Mutating an antibody Fv against a bacterial KhpB protein

The target is a bacterial protein annotated as containing the N-terminal domain of the RNA-binding protein KhpB. Its sequence, possibly a single domain, is: MSPKFSIEIEGQTVEEAIKKALKELKASRDKVKIEVVSEEEKGLFGMPGAKPAKVRVSLKKDKENT

The site spans a helical face, an adjoining loop and a neighbouring strand. The starting Fv is: VH: QVQLVQSGAEVKKPGSSVKVSCKASGGTSSSLGTSWVRQAPGQGLEWMGWIDPNVGETNYAQKFQGRVIITADESSNTAYMELNSLKSEDTAVYYCAKYKYFVSSSPSGTVHYIIAIWGQGTMVTVSS VL: DIVLTQTPLSLPVSLGDQASISCRSSQSLLDSDGSNSLHWYLQKPGQSPKLLIYKASNRVSGVPDRFSGSGSGTDFTLKISRVEAEDLGVYFCSQDLDLSRTTFGAGTKLELK

Structures and binding outcomes here are all predictions, with no measurements behind them. Numbering is sequential along each chain, and residues without a chain label are the target's.

Initially, heavy-chain CDR-H2 sits around Ala27 to Asp30, while CDR-H3 reaches the helix at Val14 and Ile18 and pairs with the strand backbone at Ile34 and Val36.

The first candidate is heavy-chain E57D+G109K. The glutamate salt-bridges Lys31 but lies near the like-charged Asp30; the glycine makes a backbone hydrogen bond with Val36. Against the start, this variant wins on predicted affinity and becomes the working design. The aspartate only grazes Ser28, while the lysine keeps the backbone bond and adds packing against Val36. Less repulsion, more packing or both could be responsible.

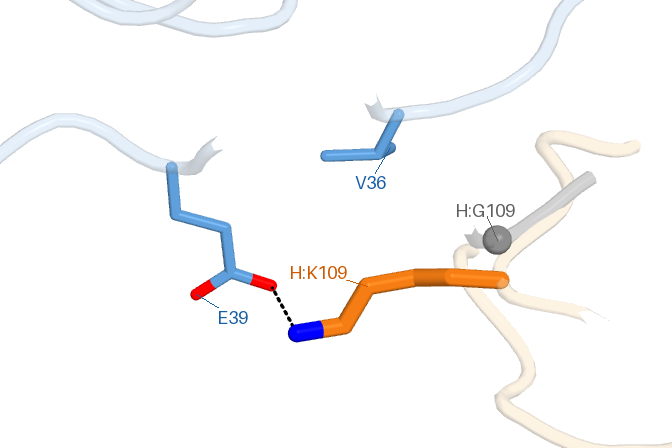
Heavy-chain G109K beside Val36 and Glu39, with the old side chain gray, the new one orange and target residues blue. In every panel, a dashed line is a polar contact in that particular model; the text follows the consensus of the predictions, so the two can differ.

Heavy-chain P53R + light-chain S32N replaces residues that brush Arg29 and Lys33, respectively. The pair leaves modelled binding about where it was and is not kept. Neither replacement holds a contact, which suggests peripheral positions, although heavy-chain Ser108 gains a hydrogen bond to Glu35.

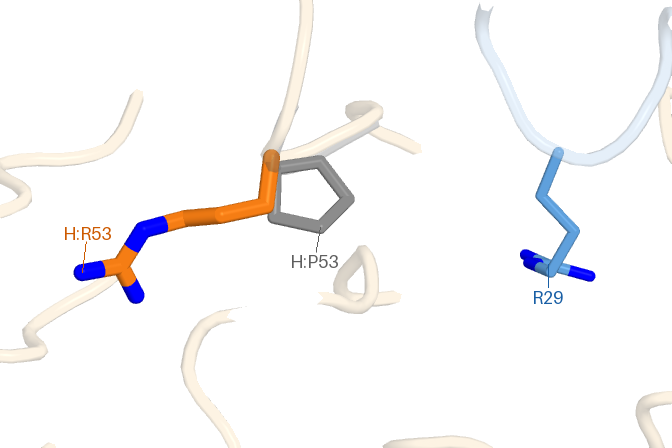
Heavy-chain P53R beside target Arg29.

In heavy-chain L32P+V111F, the original leucine grazes Arg29, and the valine lies against Ile18 and Ile34, pairing with the latter's backbone. The computed change in binding is a large decrease. No reliable pose emerges, so contacts cannot explain it. Phenylalanine may crowd the strand pairing, or proline may distort CDR-H1.

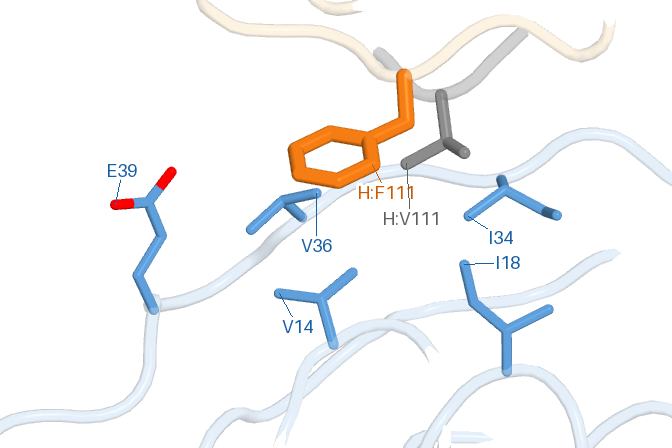
Heavy-chain V111F with target Val14, Ile18, Ile34 and Val36.

Heavy-chain K109A + light-chain R101N removes the lysine on Val36 and an arginine with no lasting target contact. The bottom line is poorer predicted binding. Alanine retains both backbone bond and packing, and the asparagine stays unengaged, so the contacts offer no explanation.

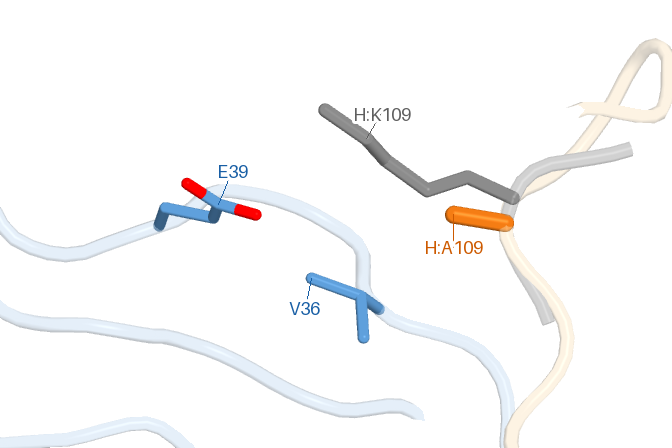
Heavy-chain K109A near target Val36 and Glu39.

Heavy-chain K109T+Y113R changes that lysine along with a tyrosine that packs against and hydrogen-bonds to Arg29. Against the working design, it loses heavily on predicted affinity. The complex cannot be placed with confidence, but an arginine facing Arg29 would plausibly be repelled.

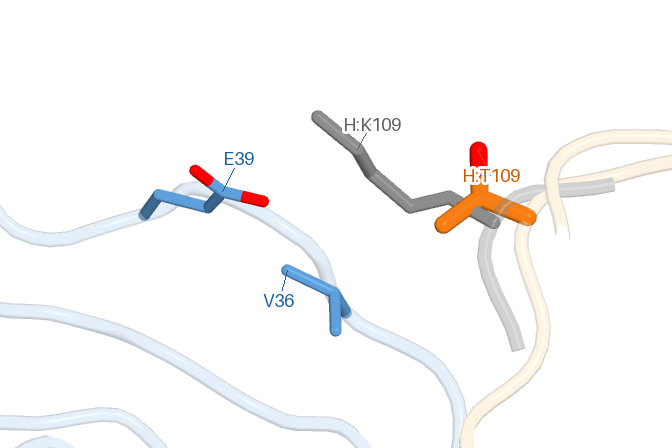
Heavy-chain K109T, laid onto the earlier design's pose, near target Val36 and Glu39.

Heavy-chain S31L+D57T alters glancing contacts with Lys19 and Ser28. It hardly moves modelled binding, so the working design stands. Leucine now rests on Lys19, threonine still skims Ser28, and heavy-chain Ser108 gains a hydrogen bond to Glu35. These additions may be too exposed to matter.

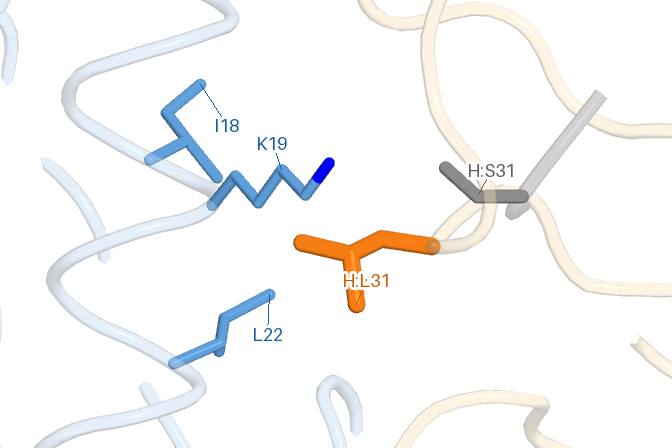
Heavy-chain S31L with target Ile18, Lys19 and Leu22.

Heavy-chain V55F+Y113R replaces the valine lying across Lys26, Ala27 and Ser28, and again the tyrosine on Arg29. Computed binding falls sharply, with no trustworthy pose. The recurrence casts suspicion on Y113R, though neither candidate isolates it and phenylalanine could also be too bulky for the loop.

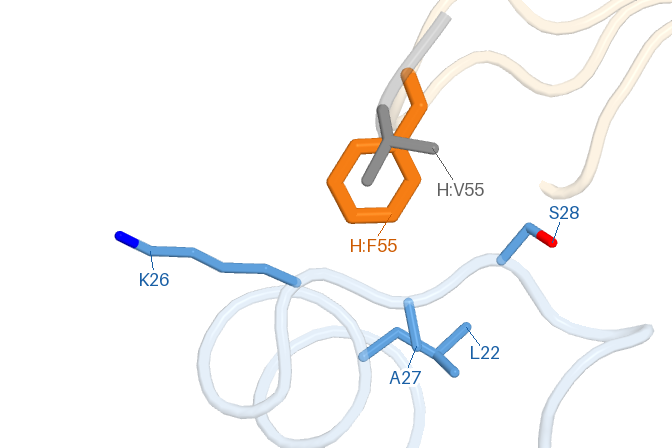
Heavy-chain V55F with target Leu22, Lys26, Ala27 and Ser28.

Heavy-chain T110I+Y113F changes a threonine that skims Ile34 and Glu35 and strips the hydroxyl from the tyrosine bonded to Arg29. The upshot is greatly improved predicted binding, and both mutations carry forward. Isoleucine packs against Glu35, phenylalanine meets Ile18, Arg29 and Ile34, and light-chain Asp98 no longer crowds Asp30. The two target isoleucines and the arginine's aliphatic stem probably favor a nonpolar partner, while isoleucine suits an extended backbone. The credit cannot be divided.

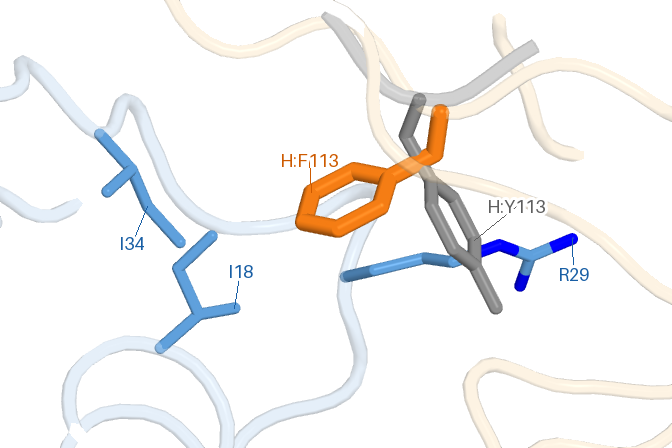
Heavy-chain Y113F among target Ile18, Arg29 and Ile34.

Heavy-chain S29I+Y101Q exchanges a serine with no stable contact and a tyrosine covering Val14, Glu15 and Ile18. This variant loses badly to the working design on predicted affinity. Isoleucine finds no partner and glutamine keeps only Glu15, so uncovering the helix's hydrophobic patch is the likely cost.

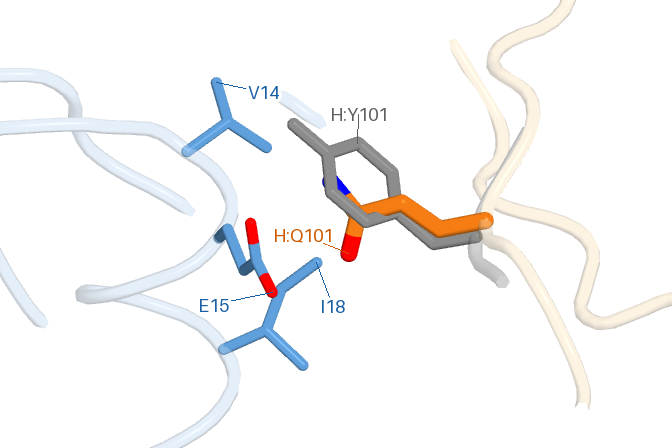
Heavy-chain Y101Q with target Val14, Glu15 and Ile18.

Heavy-chain N54V+F113L replaces an asparagine just reaching Leu22 and the phenylalanine on Ile18, Arg29 and Ile34. The pair improves modelled binding and joins the working design. Valine packs against Lys19, Leu22 and Lys23, whereas leucine retains only Arg29. Nearby, heavy-chain Leu32 takes over Ile18 from heavy-chain Tyr101, heavy-chain Ile110 shifts from Glu35 to Lys33, and heavy-chain Val103 leaves Val36. The new helix packing may outweigh the lost ring, but F113L is not tested alone.

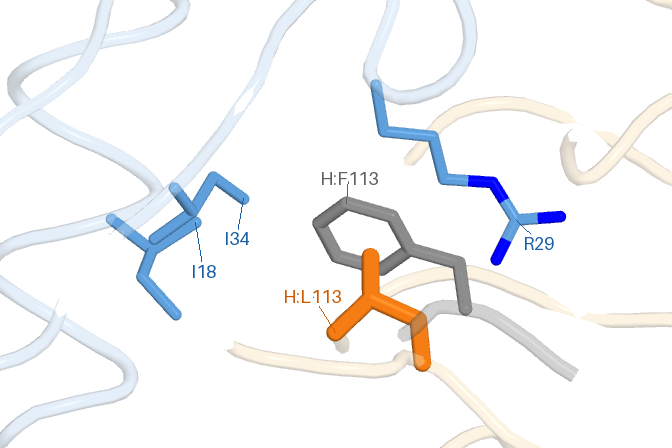
Heavy-chain F113L among target Ile18, Arg29 and Ile34.

Heavy-chain V55K+Y101L revisits the valine spanning Lys26 to Ser28 and the tyrosine, now on Val14 and Glu15. The computed effect is a large drop in binding. Lysine merely grazes the loop, leucine holds only Val14, and heavy-chain Tyr99 loses its hydrogen bond to Arg29. Gains elsewhere apparently cannot offset the thinner packing and a positive charge near Lys26.

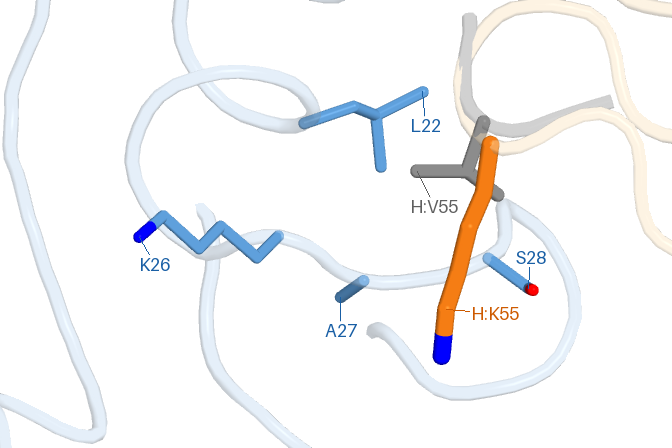
Heavy-chain V55K with target Leu22, Lys26, Ala27 and Ser28.

In heavy-chain Y99W+S108R, the outgoing tyrosine packs against and hydrogen-bonds to Arg29, and the serine hydrogen-bonds to Glu35. The net result is much poorer predicted binding. Tryptophan keeps the packing without the bond, while salt bridges form from the new arginine to Glu35 and from heavy-chain Asp52 to Arg29. They seemingly fail to repay a disturbed fit, in which heavy-chain Trp50 also leaves Arg29 and heavy-chain Ser30 loses its bond to Glu16.

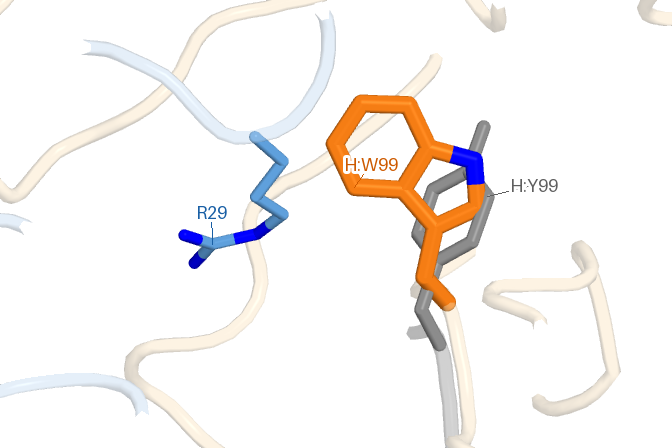
Heavy-chain Y99W beside target Arg29.

Heavy-chain Y99T + light-chain D98W changes the same tyrosine on Arg29 and an aspartate at the fringe of Asp30 and Lys60. It falls far behind the working design on predicted affinity. Threonine hydrogen-bonds to Arg29 without packing, tryptophan reaches Lys63 and Asn65, and heavy-chain contacts with Glu16, Lys19 and Asp30 disappear. A hydrogen bond alone may not replace the tyrosine, or the tryptophan may pull the Fv askew.

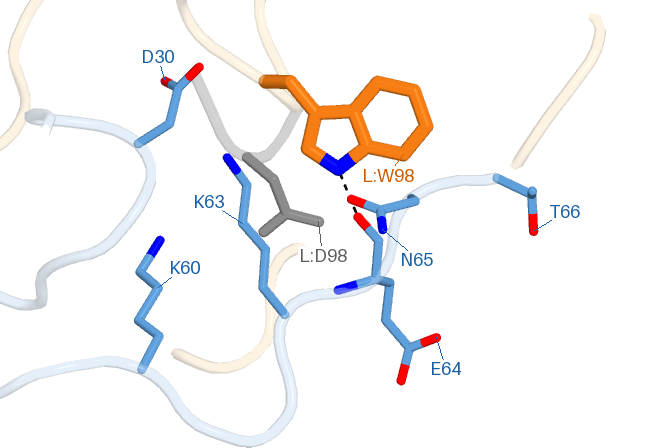
Light-chain D98W with target Asp30, Lys60, Lys63 and Asn65.

Heavy-chain L32H + light-chain D98R replaces that aspartate and the leucine that rests on Glu15 and Ile18 while its backbone bonds to Arg29. Together they severely impair modelled binding. Histidine bonds to and packs against Arg29 but leaves the helix, and arginine only brushes Asp30. Despite new contacts elsewhere, including a salt bridge from heavy-chain Lys109 to Glu39, the same Glu16, Lys19 and Asp30 contacts vanish. Poorer seating on the helix is a plausible cause.

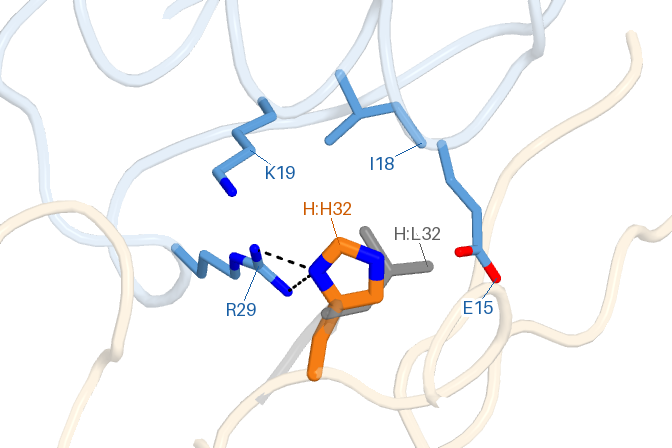
Heavy-chain L32H with target Glu15, Ile18, Lys19 and Arg29.

Heavy-chain Y99E+K109L exchanges the tyrosine on Arg29 and the lysine on Val36. Computed binding decreases steeply. Glutamate packs against Arg29 and salt-bridges it, but leucine keeps only the backbone bond to Val36, and heavy-chain Leu32 loses Glu15, Ile18 and Arg29. Matching the charge apparently cannot compensate for those losses.

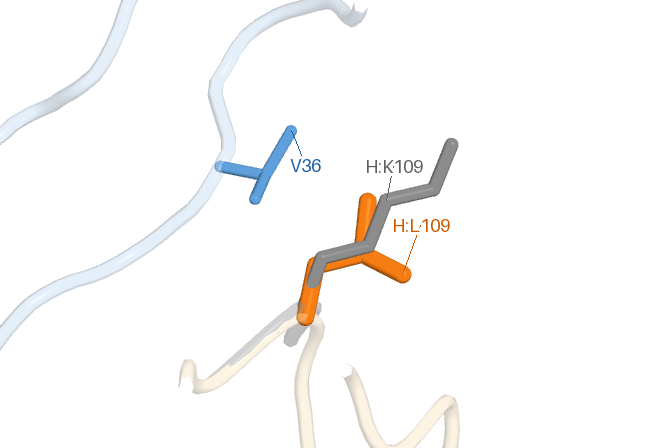
Heavy-chain K109L beside target Val36.

The best design overall carries heavy-chain N54V+E57D+G109K+T110I+Y113L. It has a confidently modelled interface and is predicted to bind far better than the start: VH: QVQLVQSGAEVKKPGSSVKVSCKASGGTSSSLGTSWVRQAPGQGLEWMGWIDPVVGDTNYAQKFQGRVIITADESSNTAYMELNSLKSEDTAVYYCAKYKYFVSSSPSKIVHLIIAIWGQGTMVTVSS VL: DIVLTQTPLSLPVSLGDQASISCRSSQSLLDSDGSNSLHWYLQKPGQSPKLLIYKASNRVSGVPDRFSGSGSGTDFTLKISRVEAEDLGVYFCSQDLDLSRTTFGAGTKLELK

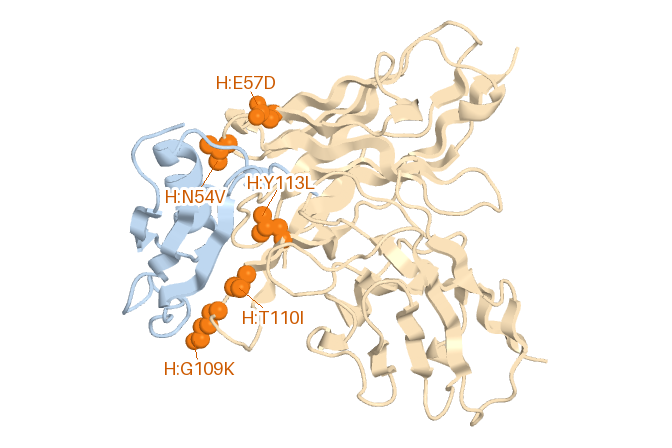
The final complex, with the target pale blue, the binder pale orange and side chains that differ from the start as orange spheres.

The predictions favor a binder that surrounds Arg29 with largely nonpolar side chains and a few hydrogen bonds, though paired mutations leave each preference an inference. Heavy-chain Tyr99 supplies both ring and hydroxyl, supported by heavy-chain Trp50 and Asp52, light-chain Leu99, and leucine or phenylalanine at heavy-chain position 113. The helix and loop favor aromatic heavy-chain Tyr101 and aliphatic heavy-chain Leu32, Val54 and Val55. The strand favors backbone pairing through heavy-chain Lys109 and Val111, with isoleucine between them.

In the heavy chain, the predictions argue against arginine at 113, replacing the tyrosines at 99 and 101 or the leucine at 32, and larger side chains at 55 or 111. Nor do they reward a new salt bridge or outlying contact that comes at the expense of the central packing.